# Editing a nanobody against a bacterial RNase P protein

The target is the protein component of ribonuclease P, the enzyme that trims the 5′ leader from precursor tRNA, from Baumannia cicadellinicola subsp. Homalodisca coagulata.

Target sequence: MVKLHFSRNLRLLKPDHFAFVFQKPKLVRIQQMVILGRINTLVYPRVGMIIAKKYIKLAHERNHIKRLIRESFRLNQHKLCIMDFIIIAKSGLTKMNNFDIIKALEKLWHRYYRL

Starting nanobody (VHH): EVQLVESGGGVVQPGGSLRLSCAASGFTLTAPFEYWYRQAAGIERELIASIFEDGEINYVDSVKGRFTISRDNSENTMYLQMNSLRAEDTGLYYCAKFNYGVLLVEHIGENNFFVWGQGTLVTVSS

Backbone model:
Amino acid sequence: MVKLHFSRNLRLLKPDHFAFVFQKPKLVRIQQMVILGRINTLVYPRVGMIIAKKYIKLAHERNHIKRLIRESFRLNQHKLCIMDFIIIAKSGLTKMNNFDIIKALEKLWHRYYRL
Amino acid sequence: EVQLVESGGGVVQPGGSLRLSCAASGFTLTAPFEYWYRQAAGIERELIASIFEDGEINYVDSVKGRFTISRDNSENTMYLQMNSLRAEDTGLYYCAKFNYGVLLVEHIGENNFFVWGQGTLVTVSS
């Protein structure tokens, strides 16, 4: 039975986790969003987010985008390569409705699926 | 040209203090991440302090309580205040910055996602 929990160990929580990815990332992108990825040494993928207040000023918008990203990662976690991922939101993301954001995330996640 | 330049290293007695500076040119020190690393002879470079996107600061346990990272945006400079220095703190100190600008270019090839300084030497005399 496959569990689709989003536990704390699936999150990048420390600056050194982010630094690890930044050193040698793979990158997939659209104009509104980037997913960086780097193969980790664990047995599961992890996800972190950069949703800068400078580009998305309203707290409720940032929290909404965080929830969409967490849900999308949670549903895809068993299909993804065993990587540390960083999702970076750009300002145009708030102009997209929920359906289009979810479709964009799925499109970007497909680039990181295991074969 | 994008550069980080460290300064403020030198020789100090155990228990002493130094303040390192990391001046940025060709870009602005802004969110999300700024880092301090150190490298002792024969050892891999060690991350010791960082500033997170929201200004949250993290330290490795060996320097926690002794070192303080800060940033002065008006001077485009990051600082590392090092107090209660020990012999094991001897090494070459580097600053590093996530290069957010690479995410703004249409074509992202072999971009360097980190900007590194050249390092400044700290020697704690035994």

The target site spans helical residues (P15, D16, F18, A19, F22, Q23), mostly hydrophobic strand residues (L27, R29, V34, L36, M49, I50, I88) and loop residues that include several lysines (P25, I51, A52, K53, K54, Y55, K90).

Numbering runs sequentially along each chain and follows no antibody scheme. Each candidate edits the running best, initially the starting nanobody, and is compared with it. All structures and binding effects are computed, not measured, and may be mistaken.

## 1. F52I

F52I, in CDR2, is expected to reduce affinity. A branched aliphatic side chain replaces a ring, but neither the start nor this candidate has a reliable placement on the target, so contacts cannot explain the result.

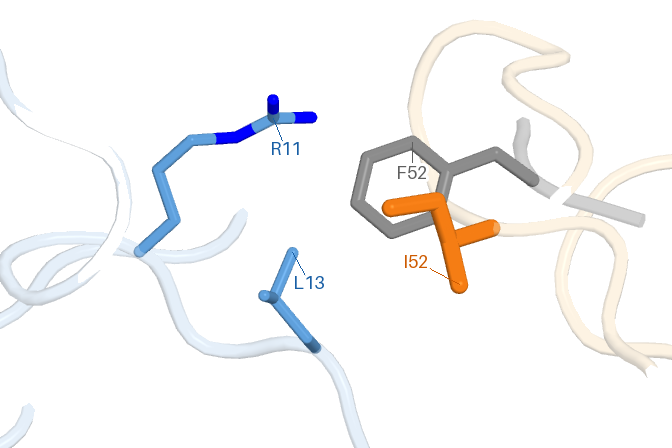
F52I near target R11 and L13, with the old binder laid onto the new pose (old side chain gray, new one orange, target residues blue). Each close-up shows one of several predicted models, with close polar atoms joined by dashes; the text follows the consensus of the predictions, so the two can differ.

## 2. E53W/F113W

E53W/F113W, placing tryptophans in CDR2 and CDR3, is expected to reduce affinity. The pair adds bulk and removes a negative charge, while the binding geometry stays uncertain.

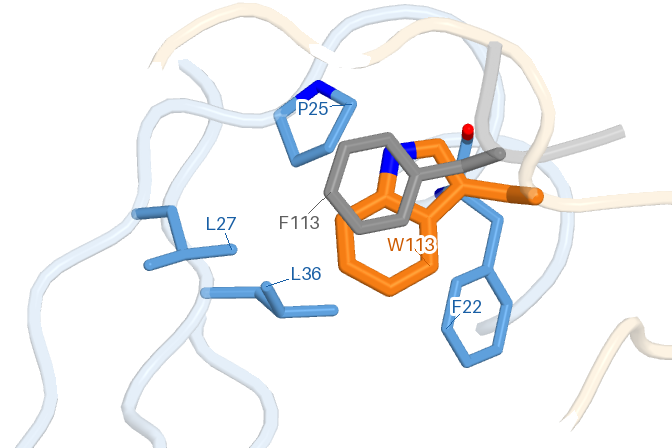
F113W with target F22, P25, L27 and L36.

## 3. F114Y

With F114Y in CDR3, affinity is expected to fall. The ring gains only a hydroxyl, and there is no dependable pose to show why that costs anything.

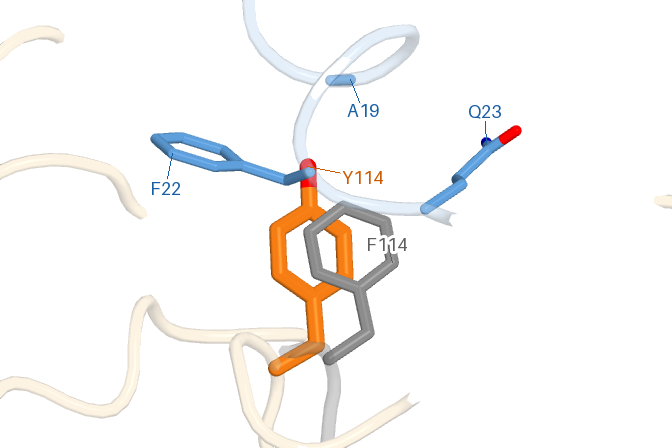
F114Y with target A19, F22 and Q23.

## 4. E53I/F114H

E53I/F114H is expected to reduce affinity. CDR2 trades an acid for a hydrophobe and CDR3 takes a smaller, more polar ring, but their contacts are unresolved.

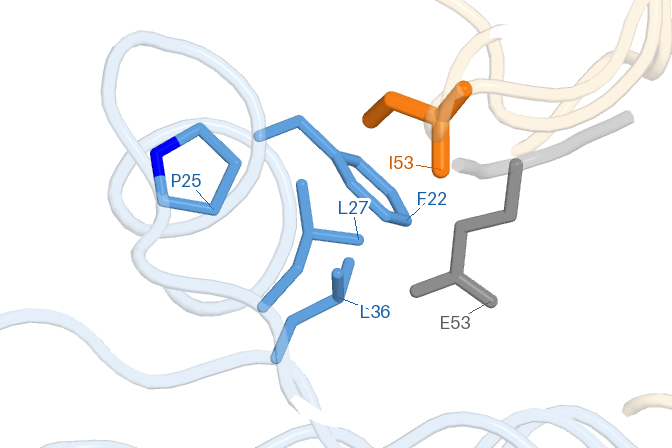
E53I near target F22, P25, L27 and L36, with the old binder laid onto the new pose.

## 5. F33V/F98L

Reduced affinity is expected from F33V/F98L. CDR1 and CDR3 each lose an aromatic ring, and without a settled pose neither edit can be singled out.

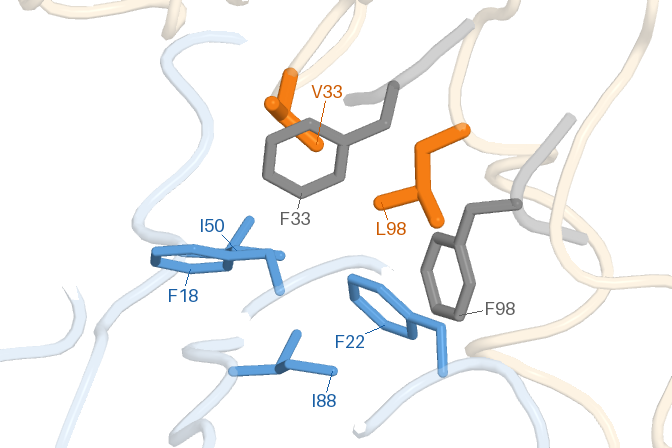
F33V/F98L with target F18, F22, I50 and I88.

## 6. F33E/F52M

F33E/F52M is expected to reduce affinity. An acid replaces a ring in CDR1 and flexible methionine replaces one in CDR2. The complex is too uncertain to interpret.

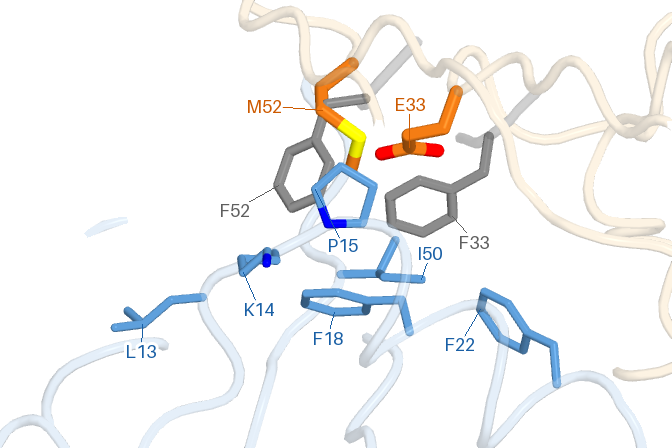
F33E/F52M with target L13, K14, P15, F18, F22 and I50.

## 7. F52Y/L103Y

For F52Y/L103Y, which puts tyrosines in CDR2 and CDR3, the expectation is reduced affinity. No trustworthy contacts emerge, and the start remains the running best.

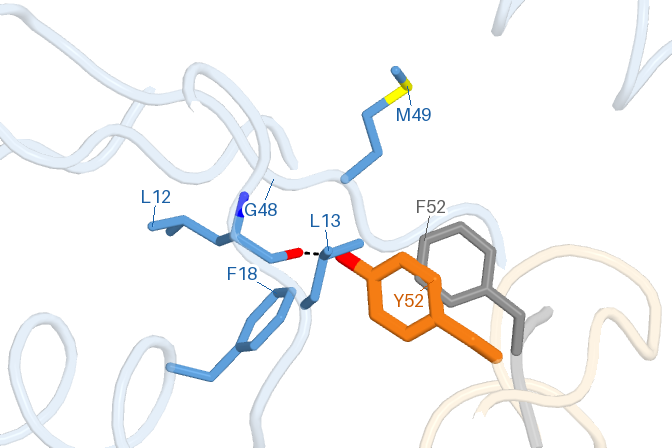
F52Y near target L12, L13, F18, G48 and M49, with the old binder laid onto the new pose.

## 8. F113Y

F113Y, in CDR3, is expected to enhance affinity greatly. The nanobody now takes a well-defined pose, with Y113 lying against target P25 and L27. Tyrosine keeps a flat face for these nonpolar residues and adds a polar tip, which may favor one orientation. No hydrogen bond is evident, so the contacts do not explain the size of the gain. F113Y is carried forward.

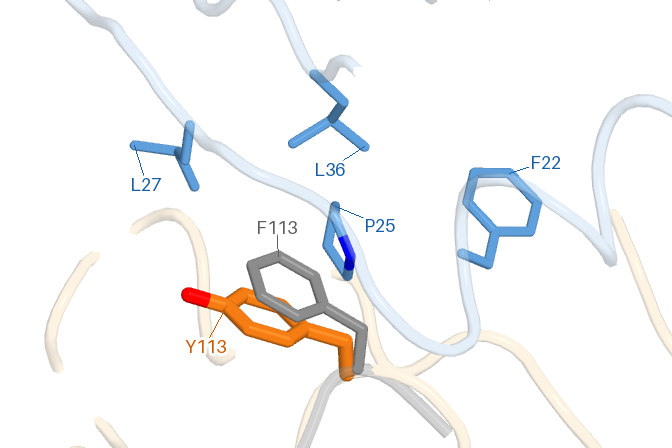
F113Y with target F22, P25, L27 and L36.

## 9. F114L

F114L is expected to reduce affinity sharply. In the running best, this CDR3 ring rests against A19, F22 and Q23 on the target helix. With leucine the pose becomes uncertain, suggesting that a smaller hydrophobe cannot cover the helix as the ring does.

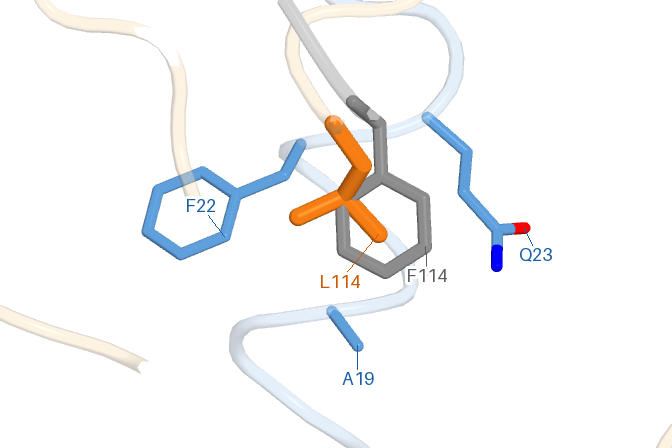
F114L with target A19, F22 and Q23.

## 10. F33V

A large reduction in affinity is expected from F33V alone. The CDR1 phenylalanine reaches target F18, F22 and I50, spanning helix and strand. Valine is probably too short to bridge them, and the candidate has no reliable placement.

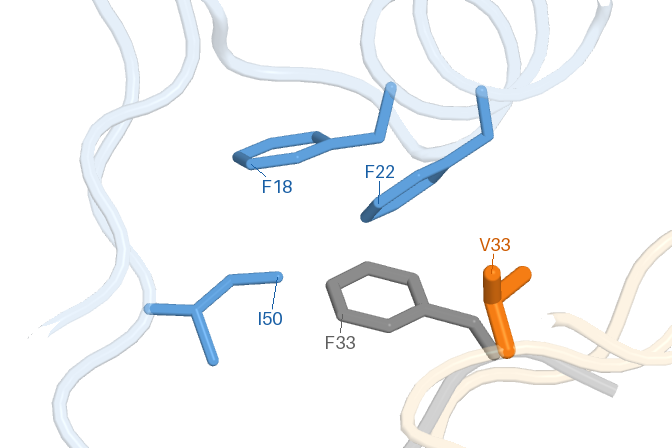
F33V with target F18, F22 and I50.

## 11. Y113L

Y113L is expected to reduce affinity greatly. The tyrosine that meets target P25 and L27 is gone, and so is the defined pose. Since phenylalanine and leucine both fall well short here, the position appears to favor ring and hydroxyl together.

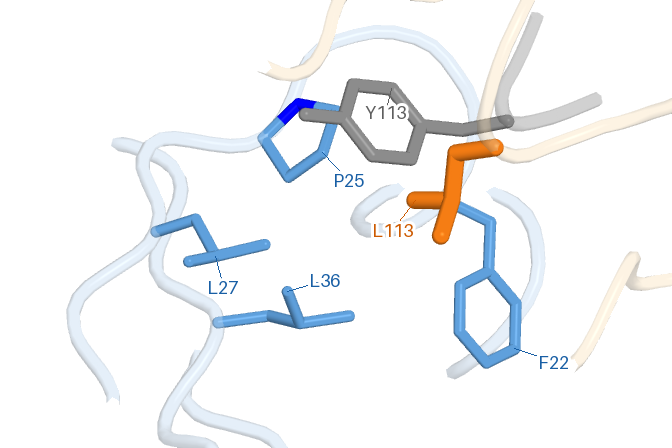
Y113L with target F22, P25, L27 and L36.

## 12. E53N

With E53N in CDR2, a steep drop in affinity is expected. The glutamate only grazes target M49, I50 and I51, yet the shorter, neutral asparagine leaves the pose unresolved. Reach or charge may matter, but such light contacts do not account for the loss.

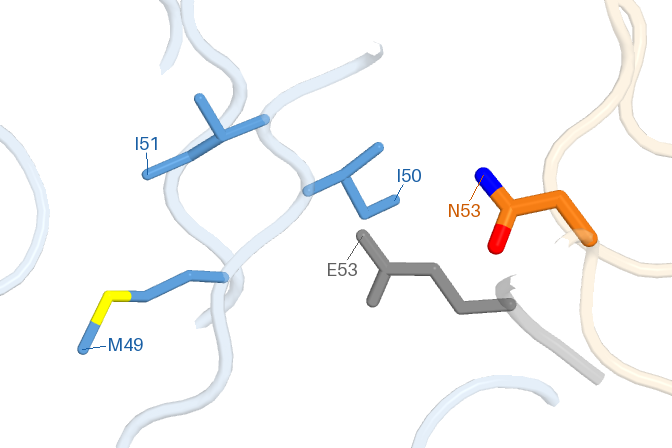
E53N with target M49, I50 and I51.

## 13. A31D/G101E

A31D/G101E is expected to enhance affinity. Neither A31 in CDR1 nor G101 in CDR3 has a lasting target contact, whereas both new acids form salt bridges with target K54. Binder W116 also gains contact with target Q23.

Negative charge plausibly suits this lysine-bearing loop, though the contribution of each edit is unknown. Both join F113Y in the running best.

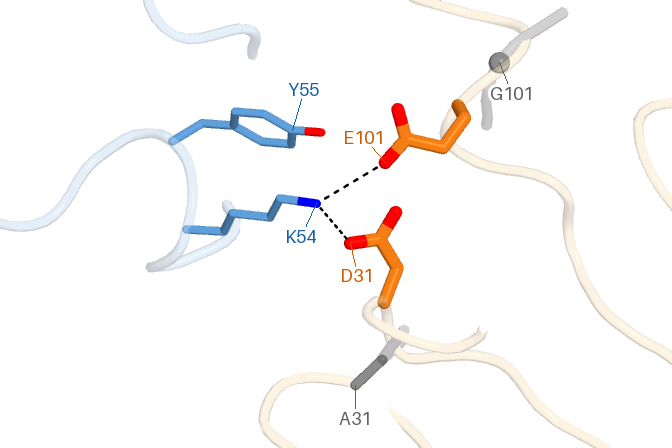
A31D/G101E near target K54 and Y55, with the old binder laid onto the new pose.

## 14. N58Y/Y100I/V105S

N58Y/Y100I/V105S is expected to enhance affinity. In CDR2, Y58 keeps the asparagine's contact with target P15, now offering a ring to the proline. In CDR3, I100 retains target I50 and I88 but gives up the tyrosine's contact with target Y55 and its hydrogen bond to the target A89 backbone. Binder V105 only brushes target R29, and S105 has no consistent partner.

Elsewhere, binder E53 gains contact with target I50, and binder L103 with target L27 and V34. Binder F33, Y35 and F52 lose target F18, P15 and K14, respectively. A closer fit on the hydrophobic strands may outweigh the losses, but no single edit can be credited. All three are carried forward.

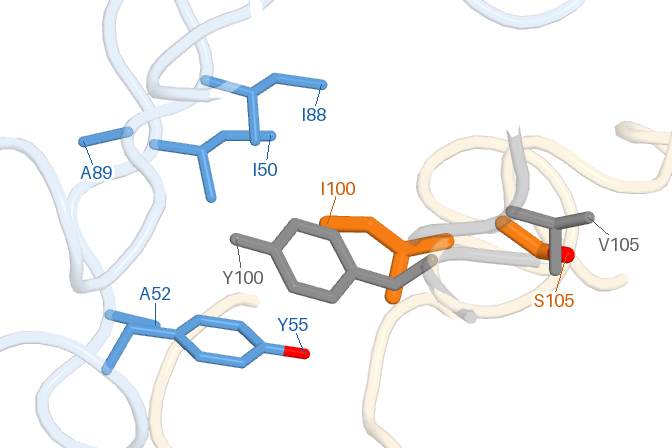
Y100I/V105S with target I50, A52, Y55, I88 and A89.

## 15. F33I

F33I is expected to reduce affinity severely. The ring contacts target F22 and I50, while isoleucine meets only target F18. Binder E53 and I100 also lose target I50, and E53 loses its hydrogen bond to the target I51 backbone.

New contacts from binder P32 to target I50 and from binder Y35 to target P15, including a backbone hydrogen bond, do not compensate. As with valine, a branched side chain seems unable to fill the ring's space between helix and strand.

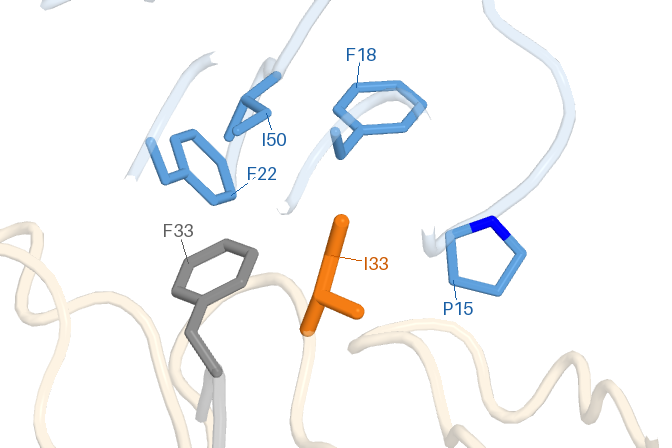
F33I with target P15, F18, F22 and I50.

## 16. E53P/F98P/E106V

For E53P/F98P/E106V, reduced affinity is expected. In CDR2, P53 loses the glutamate's contact with target I50 and its hydrogen bond to the target I51 backbone. In CDR3, P98 still meets target F22, and position 106 trades a glancing contact with target K90 for one with R29.

Binder Y35 and S50 gain contacts at target P15, but binder I100 loses target I50, and binder L103 loses target L27 and V34. A looser hold on the strands may explain the result, though the edits cannot be separated.

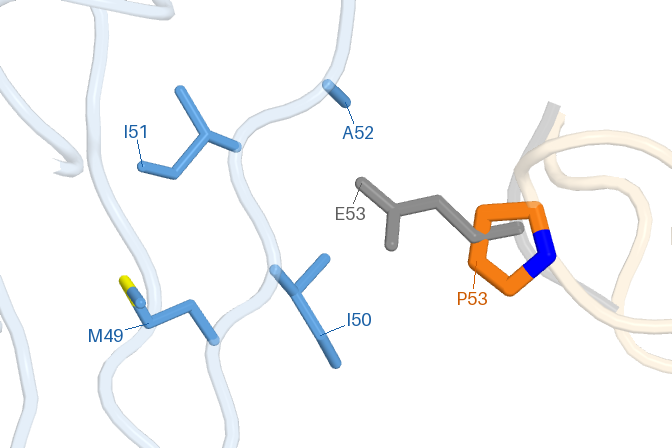
E53P with target M49, I50, I51 and A52.

## 17. F98V

F98V is expected to reduce affinity. Valine keeps the ring's contact with target F22, but binder Y37 loses its hydrogen bond to target Q23, and binder E53 lets go of target I50 and I51. Meanwhile, binder F33 regains target F18, and binder Y35 meets target P15 and hydrogen-bonds to its backbone. The bulk of F98 may set a spacing that neighboring contacts depend on.

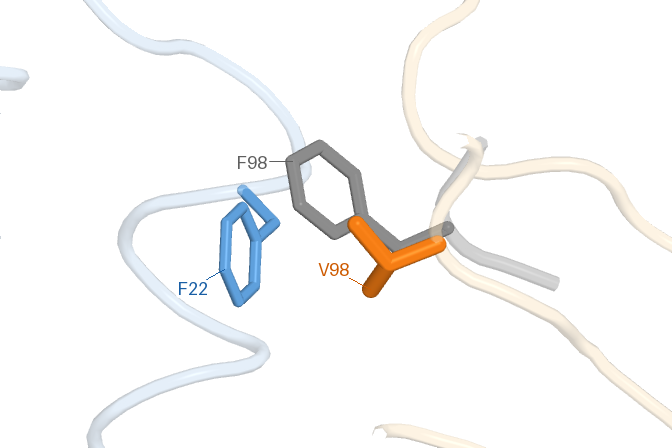
F98V with target F22.

## 18. Y35T/F98M

Y35T/F98M is expected to reduce affinity greatly. In the running best, Y35 in CDR1 sits against target A19 and F98 in CDR3 against target F22. Replacing both rings leaves no dependable pose, perhaps because too little surface remains against the helix. Neither edit is tested alone.

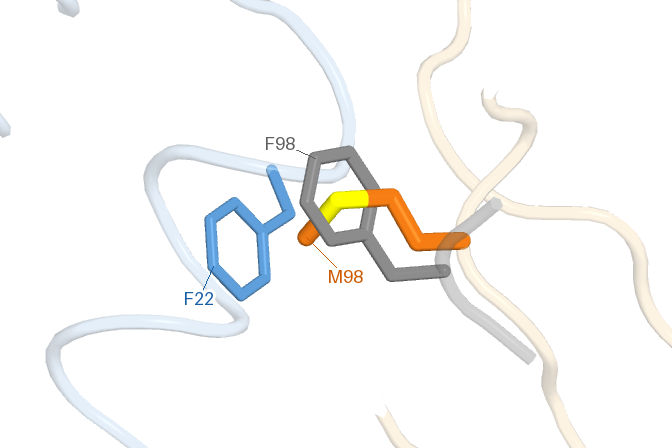
F98M near target F22, with the variant laid onto the earlier design's pose.

## Final design

Candidate 14 is the overall best, carrying A31D/N58Y/Y100I/G101E/V105S/F113Y. Its interface is confidently modelled, and its predicted affinity is far above that of the start.

Final sequence: EVQLVESGGGVVQPGGSLRLSCAASGFTLTDPFEYWYRQAAGIERELIASIFEDGEIYYVDSVKGRFTISRDNSENTMYLQMNSLRAEDTGLYYCAKFNIEVLLSEHIGENNYFVWGQGTLVTVSS

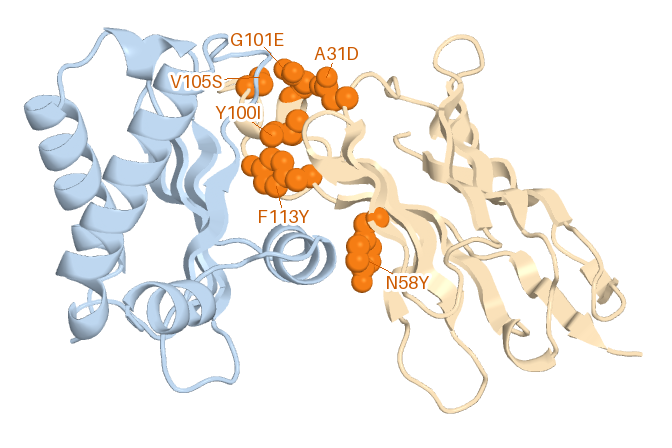
The final complex, with the target pale blue, the binder pale orange and side chains that differ from the start as orange spheres.

## What this target wants from a binder

The predictions favor aromatic side chains around the target helix: binder F33, F98 and F114 at target F22, binder Y35 at target A19, and binder F52 and Y58 at target P15. From the framework, Y37 hydrogen-bonds to target Q23 and L47 covers target P15 and D16.

On the strands, they favor tyrosine at binder 113 against target L27, the one edit to give a large predicted gain. Aliphatic binder I100 covers target I50 and I88, while binder L103 covers target L27, V34 and L36.

Near the basic loop, they favor acids: binder D31 and E101 pair with target K54, and binder E53 reaches the target I51 backbone.

They argue against smaller aliphatic replacements for the rings at binder 33, 98, 113 and 114, against replacing E53, and against gaining contacts at target P15 at the expense of those around target I50.